# Designing a nanobody against a Gilliamella DUF7336 domain-containing protein

Target sequence: MQKIYYLYHVRYEDTDDEDVKVIGIYSSRKQAKLAIERMKKKPGFIDFPDDFQIIQDVINREGWLEGFVTC

Starting nanobody, numbered sequentially along the chain: QVQLVESGGGSAQPGGSLRLSCAVSGSFIPHVPMGWFRQAPGKQRELVARISALSNTTNYADSVKGRFTISRDNGWNTVYLQSNSLKPEDSAVYYCNVQISYFDSPGPYDYWGQGTQVTVSS

Backbone model:
Amino acid sequence: MQKIYYLYHVRYEDTDDEDVKVIGIYSSRKQAKLAIERMKKKPGFIDFPDDFQIIQDVINREGWLEGFVTC
Amino acid sequence: QVQLVESGGGSAQPGGSLRLSCAVSGSFIPHVPMGWFRQAPGKQRELVARISALSNTTNYADSVKGRFTISRDNGWNTVYLQSNSLKPEDSAVYYCNVQISYFDSPGPYDYWGQGTQVTVSS
Repeated sequence: MQKIYYLYHVRYEDTDDEDVKVIGIYSSRKQAKLAIERMKKKPGFIDFPDDFQIIQDVINREGWLEGFVTC
Repeated sequence: QVQLVESGGGSAQPGGSLRLSCAVSGSFIPHVPMGWFRQAPGKQRELVARISALSNTTNYADSVKGRFTISRDNGWNTVYLQSNSLKPEDSAVYYCNVQISYFDSPGPYDYWGQGTQVTVSS
């Protein structure tokens, strides 16, 4: 199985004002962590450097979005 | 493009139940906020239920709390609304929503389905 890593920045989690920003998709946790270091210096993130989340997933799994890309 | 297809609507008696489904296709972005909205004739579209992007935490409009349950499948591509103890005031077109926000774009982008009619007889 090939692993992929989604990176998000999440403010006000679980409230009506939840703000989830998609940062990117990376081939390793190390690459996602390097992206955090770049992103936390940018306007909009510099005041919230601890709100990044990395979520590991696998590709080519049945029932995942890959099965819907041909639409 | 993200495509959303609702199903499961129809007619019910007061106190009855319907289960709505929304299949999301055409996207590689799992872990996004999803929700159900509804619009009755002459009214504005209103939030019914929402499920958070990452933790599957749920939130409900007061008018449906305790009666409706939102859930999402393990594949993150289908969201459900179990609608119990239906009342005539629940009659509306129900819309599935996915909200995607990217760090480098004006956002968020909202994607909507075509809607599915729920009619609860009086």

All structures and binding effects here are computed rather than measured, and could be mistaken.

## Trial 1

Q: Is Phe28→Ile + Ile100→Arg predicted to weaken the interaction with the target?

A: Yes, it weakens it. Phe28 in CDR1 only grazes target Leu65, and Ile100 in CDR3 grazes target Val22. The variant cannot be placed reliably, so the cause is unclear.

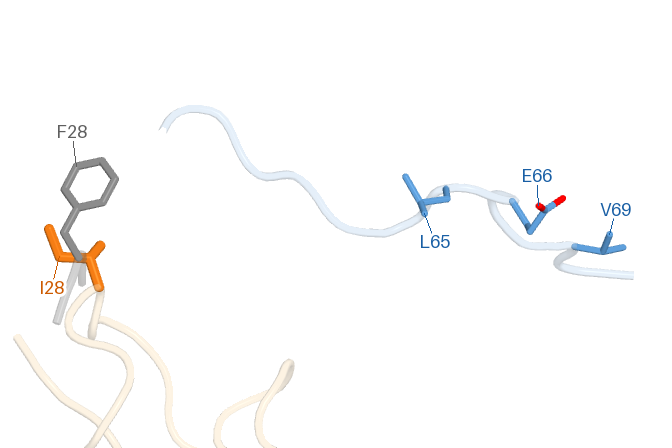
Phe28→Ile near target Leu65, Glu66 and Val69, with the old side chain gray, the new one orange and target residues blue. Dashes in these pictures mark polar contacts in a single prediction; the text goes by what most predictions agree on, which may be fewer bonds.

## Trial 2

Q: Suppose Ser27→Arg + Pro30→Ser were present in CDR1. Would we expect a poorer binder?

A: Yes, a poorer one. Position 27 loses a faint touch on target Leu65, while Ser30 keeps proline's contact with target Tyr6 and backbone hydrogen bond to target Tyr8. The contacts explain little, though proline's rigidity may matter.

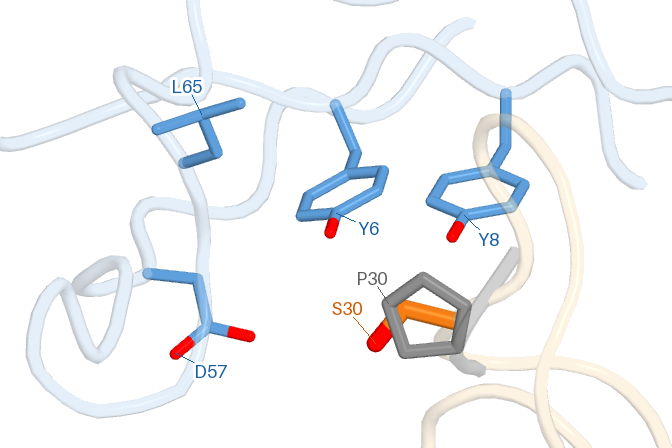
Pro30→Ser beside target Tyr6, Tyr8, Asp57 and Leu65.

## Trial 3

Q: Does Gly26→Tyr + Pro30→Leu + Ser52→Glu improve the modelled complementarity?

A: No, predicted binding worsens greatly, and no dependable complex emerges. Gly26 has no lasting contact, Pro30 meets the target's tyrosines, and Ser52 in CDR2 hydrogen-bonds to target Asp14. Glutamate might be repelled by that aspartate, though any of the replacements could be responsible.

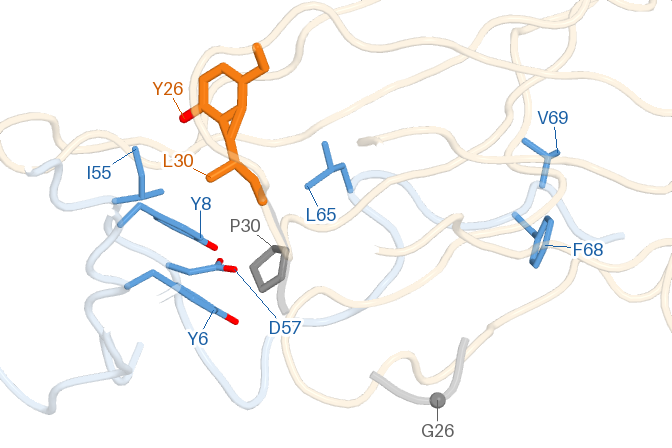
Pro30→Leu + Gly26→Tyr near target Tyr6, Tyr8, Phe68 and Val69.

## Trial 4

Q: Does Ile29→Trp + Pro30→Val + His31→Val weaken the computed interaction?

A: Yes, it does. In the incumbent, this CDR1 stretch covers the target's Val22, Tyr6, Tyr8 and Ile55. Reshaping it all at once may spoil the fit, but the variant's placement is too uncertain to tell.

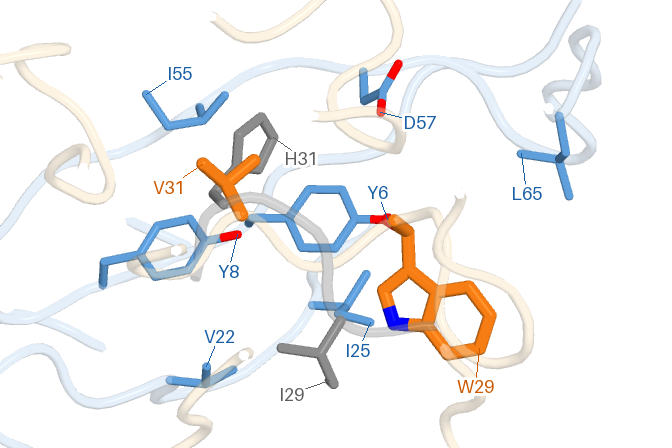
His31→Val + Ile29→Trp near target Tyr6, Tyr8, Val22 and Ile55.

## Trial 5

Q: With Thr57→Asn + Ser101→Trp, would the predicted binding be poorer?

A: No, about as good as before, so the incumbent stays. Asn57 preserves the hydrogen bond to target Asp14, although binder Ser52 loses its own. Trp101 keeps the backbone bond to target Val22 and also leans against target Asp19 and Lys21. Gains and losses may cancel.

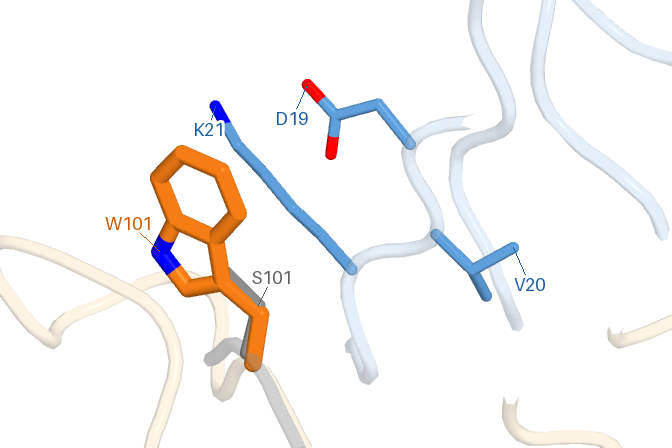
Ser101→Trp beside target Asp19, Val20 and Lys21.

## Trial 6

Q: Is Ser27→Trp + His31→Leu + Phe103→Tyr expected to improve the fit?

A: No, predicted binding is essentially unchanged, and the replacements are dropped. The nanobody repositions, with Trp27 reaching target Ile25 and Gly67, while Leu31 keeps target Ile55 but loses the tyrosines. Tyr103 sits like phenylalanine against target Ile23, Met39 and Phe45, suggesting that either ring suits this hydrophobic patch.

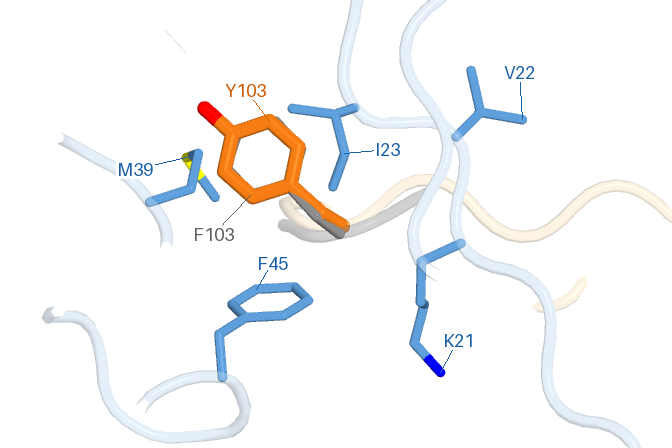
Phe103→Tyr beside target Val22, Ile23, Met39 and Phe45.

## Trial 7

Q: Does Arg50→Glu + Ser55→Asn + Phe103→Leu loosen the modelled interaction?

A: Yes, it weakens, and the binding arrangement becomes uncertain. Arg50 lies at the edge of target Asp16 and Glu18, and Ser55 hydrogen-bonds to target Asp14. Charge reversal beside these acids could hurt, as could altering that bond or removing the ring at 103.

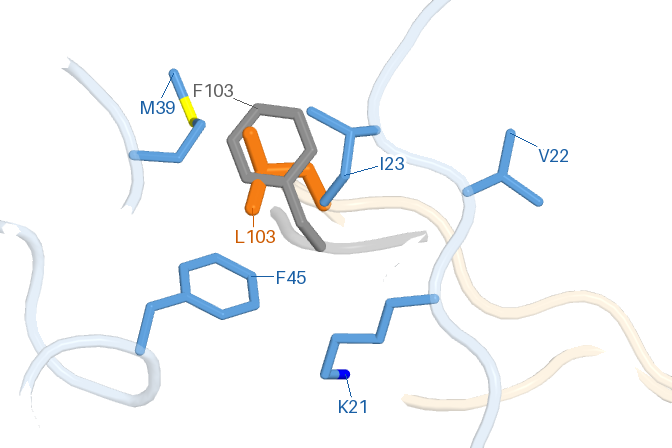
Phe103→Leu near target Val22, Ile23, Met39 and Phe45.

## Trial 8

Q: Suppose the binder carried Gly26→Ala + Phe28→Ser + Thr57→Ser. Would it be predicted to bind less well?

A: No, about as well, and the incumbent stands. Positions 26 and 28 have little contact to lose at this stage. Ser57 retains threonine's hydroxyl and its hydrogen bond to target Asp14.

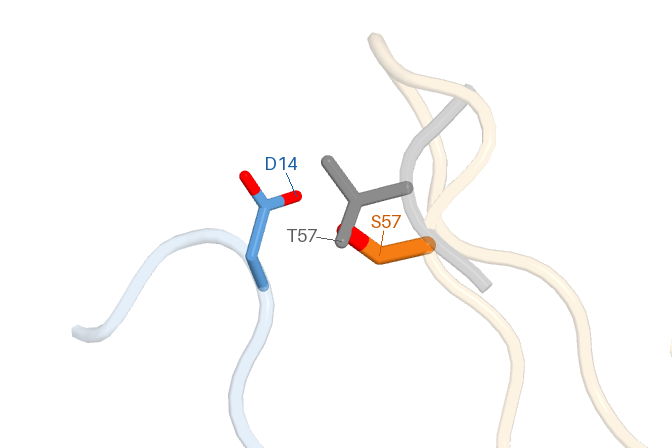
Thr57→Ser beside target Asp14.

## Trial 9

Q: Does Ser52→Thr + Ser101→Lys + Phe103→Tyr improve the computed complementarity?

A: Yes, predicted binding improves, making this the incumbent. Lys101 adds a salt bridge to target Asp19 and lies along target Lys21, keeping the backbone bond to target Val22. Tyr103 preserves phenylalanine's contacts.

The nanobody also settles differently. Position 52 switches its hydrogen bond from target Asp14 to Glu18, and binder Leu54 trades target Tyr8 and Ile55 for Val20 and a backbone bond to Glu18. The charge pairing plausibly helps, but it is not tested alone.

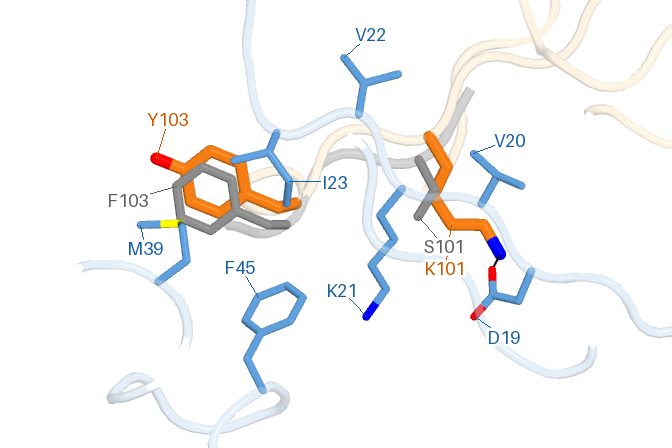
Phe103→Tyr + Ser101→Lys beside target Asp19, Lys21, Ile23, Met39 and Phe45.

## Trial 10

Q: Is Ile29→Thr + Tyr109→Gln expected to weaken the interaction?

A: No, it tightens, and both replacements carry forward. Ile29 rests against target Tyr8, Val22 and Ile25, whereas Thr29 merely brushes target Tyr6. Binder His31 regains target Tyr6, binder Pro30 loses its backbone bond to target Tyr8, and neither residue at 109 holds the target. These contacts do not account for the gain.

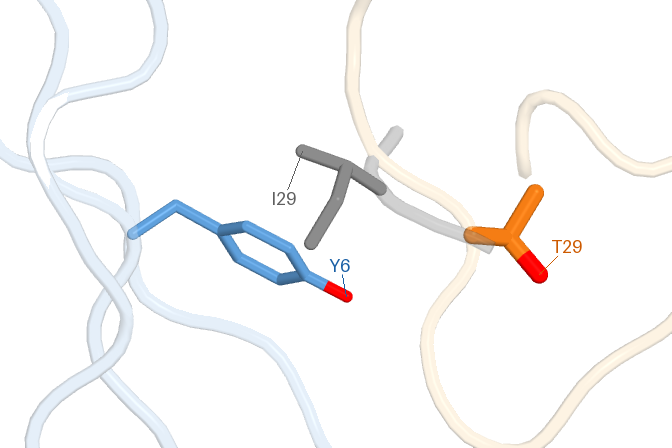
Ile29→Thr near target Tyr6, with the old binder overlaid on the new pose.

## Trial 11

Q: Would Thr29→Ile + Val32→Ser + Thr57→Ile make a poorer binder in the prediction?

A: No, a better one, which becomes the incumbent. The restored Ile29 makes a backbone hydrogen bond to target Tyr6, and Ser32 gives up a slight touch on target Val22. Ile57 extends threonine's contact with target Thr15 and Asp16 to Asp14.

Binder Pro30 gains target Tyr8 and Val22, and binder Ser55 hydrogen-bonds to target Asp14. Better seating of both loops may explain the improvement.

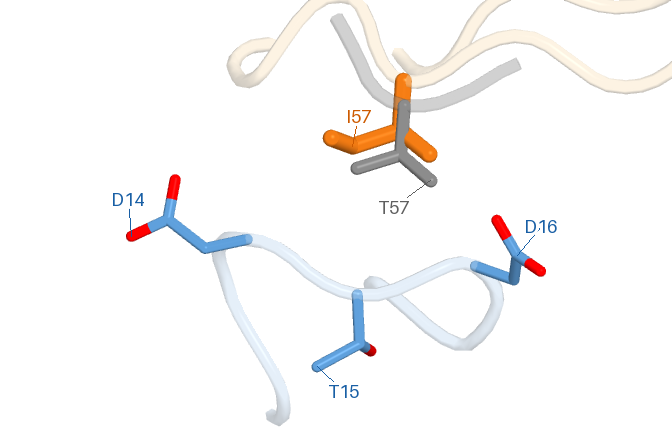
Thr57→Ile beside target Asp14, Thr15 and Asp16.

## Trial 12

Q: Does Thr52→Leu + Ile100→Val improve the modelled fit?

A: No, predicted binding worsens. Leu52 touches target Asp16 as well as Glu18, possibly crowding these acids with a nonpolar group. Val100, like isoleucine, only skims target Val22. Binder Phe28 loses its hold on target Ile4, Ile25 and Ile59, which binder Ile29's new contacts may not offset.

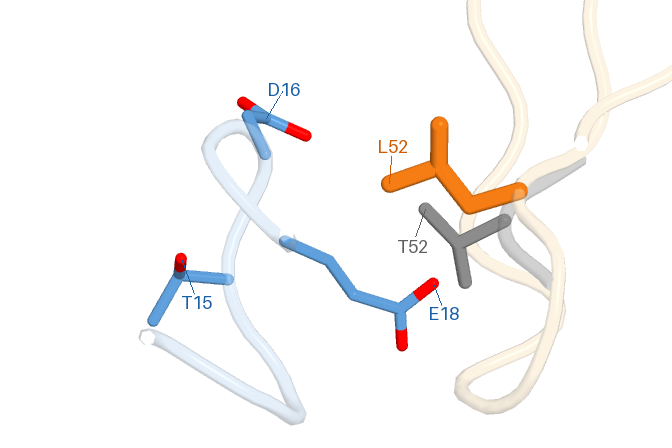
Thr52→Leu beside target Thr15, Asp16 and Glu18.

## Trial 13

Q: Does Leu54→Val + Tyr102→Phe + Tyr103→His weaken the predicted interaction?

A: Yes, greatly. The shorter Val54 keeps its backbone bond to target Glu18 but loses target Val10 and Val20. Phe102 still meets target Val22. His103 retains tyrosine's contacts and adds a hydrogen bond to the backbone of target Ile23. Lost hydrophobic contact at 54, or a smaller, more polar ring at 103, could explain the drop.

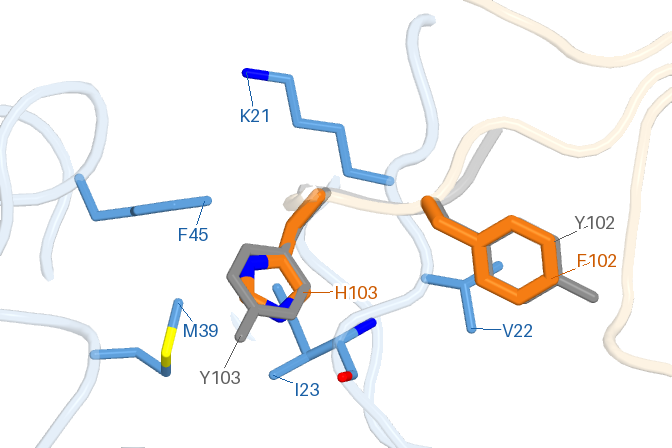
Tyr103→His + Tyr102→Phe beside target Val22, Ile23, Met39 and Phe45.

## Trial 14

Q: Suppose Ser27→Thr + Ile100→Met + Tyr102→Trp were introduced. Would we expect a poorer binder?

A: No, a comparable one, so the incumbent remains. Positions 27 and 100 lose only marginal contacts with target Val69 and Val22. Trp102 lies against target Val22 as tyrosine does, suggesting room for a larger ring.

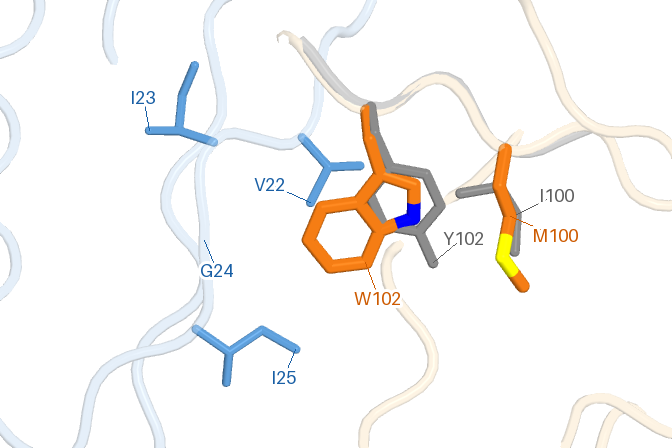
Tyr102→Trp + Ile100→Met near target Val22, Ile23, Gly24 and Ile25.

## Trial 15

Q: Does His31→Gln + Ser55→Asn improve complementarity in the computed complex?

A: No, predicted binding falls sharply. Gln31 still touches target Tyr8 and Ile55 but lacks histidine's hydrogen bonds to Tyr8. Binder Ser55 bonds to target Asp14 and Glu18, whereas Asn55 keeps only a link to Glu18. Both new residues are polar, so the trouble probably lies in hydrogen-bond geometry.

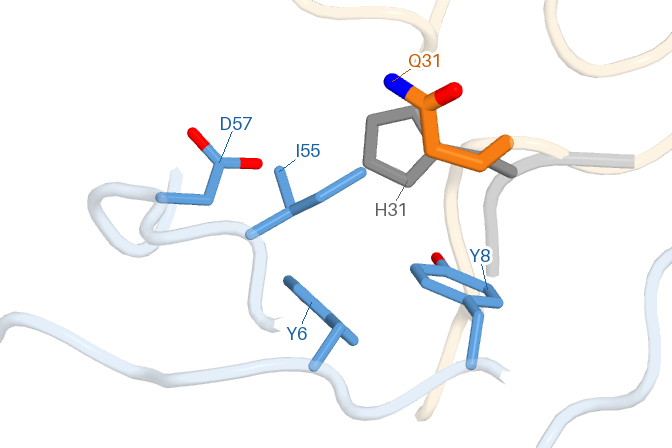
His31→Gln beside target Tyr6, Tyr8, Ile55 and Asp57.

## Trial 16

Q: Is Leu54→Glu + Ile57→Thr + Lys101→Tyr predicted to weaken the interaction?

A: Yes, severely, and no reliable placement is found. Glu54 would put a charge where leucine meets target Val10 and Val20, near the acidic loop that Ile57 covers. Tyr101 cannot form the salt bridge to target Asp19. Since earlier designs tolerate Thr57 and an aromatic at 101, Glu54 is the likeliest suspect.

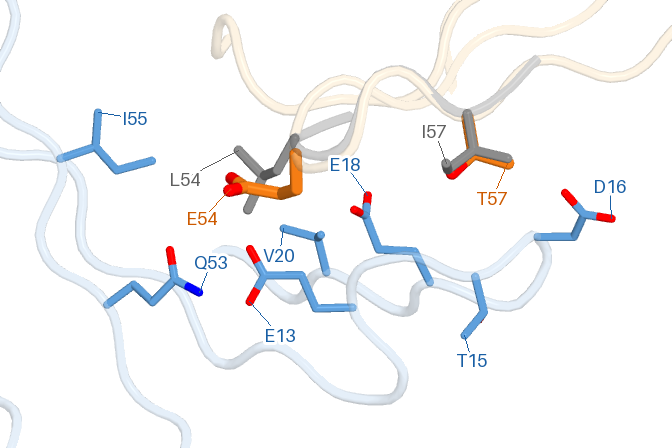
Leu54→Glu + Ile57→Thr near target Glu13, Asp16, Glu18 and Val20, with the variant overlaid on the earlier design's pose.

## What the predictions favor

The best design comes from trial 11 and is predicted to bind far better than the start, with a confidently modelled interface. It carries Val32→Ser + Ser52→Thr + Thr57→Ile + Ser101→Lys + Phe103→Tyr + Tyr109→Gln.

Final sequence: QVQLVESGGGSAQPGGSLRLSCAVSGSFIPHSPMGWFRQAPGKQRELVARITALSNITNYADSVKGRFTISRDNGWNTVYLQSNSLKPEDSAVYYCNVQIKYYDSPGPQDYWGQGTQVTVSS

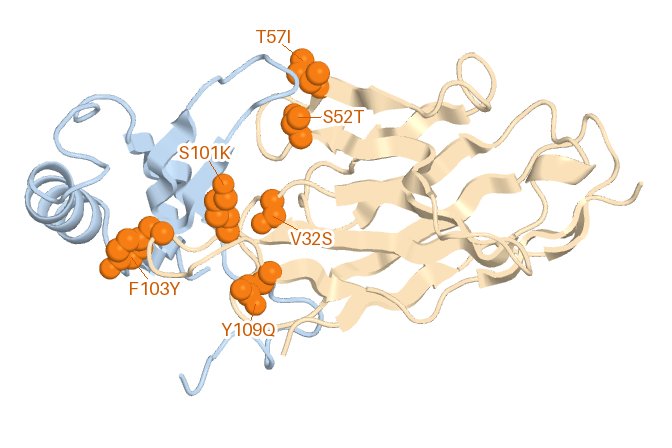
The final complex, with the target pale blue, the binder pale orange and side chains that differ from the start as orange spheres.

Because replacements come in groups, individual preferences are inferred. In CDR1, the predictions favor Phe28 against the target's isoleucines, with Pro30 and a hydrogen-bonding His31 at the target's Tyr6 and Tyr8.

In CDR2, they favor small hydroxyl side chains at 52 and 55 beside the target's acidic loop, leucine at 54 against target Val10 and Val20, and Ile57 along the loop. Binder Asn59 adds a hydrogen bond to target Asp16.

In CDR3, they favor backbone pairing with target Val22, lysine at 101 opposite target Asp19, an aromatic at 102, and tyrosine or phenylalanine at 103 against target Ile23, Met39 and Phe45.

They argue against acidic residues at binder positions 50, 52 and 54, shortening Leu54, replacing Pro30 or Ser55, and putting leucine or histidine at 103.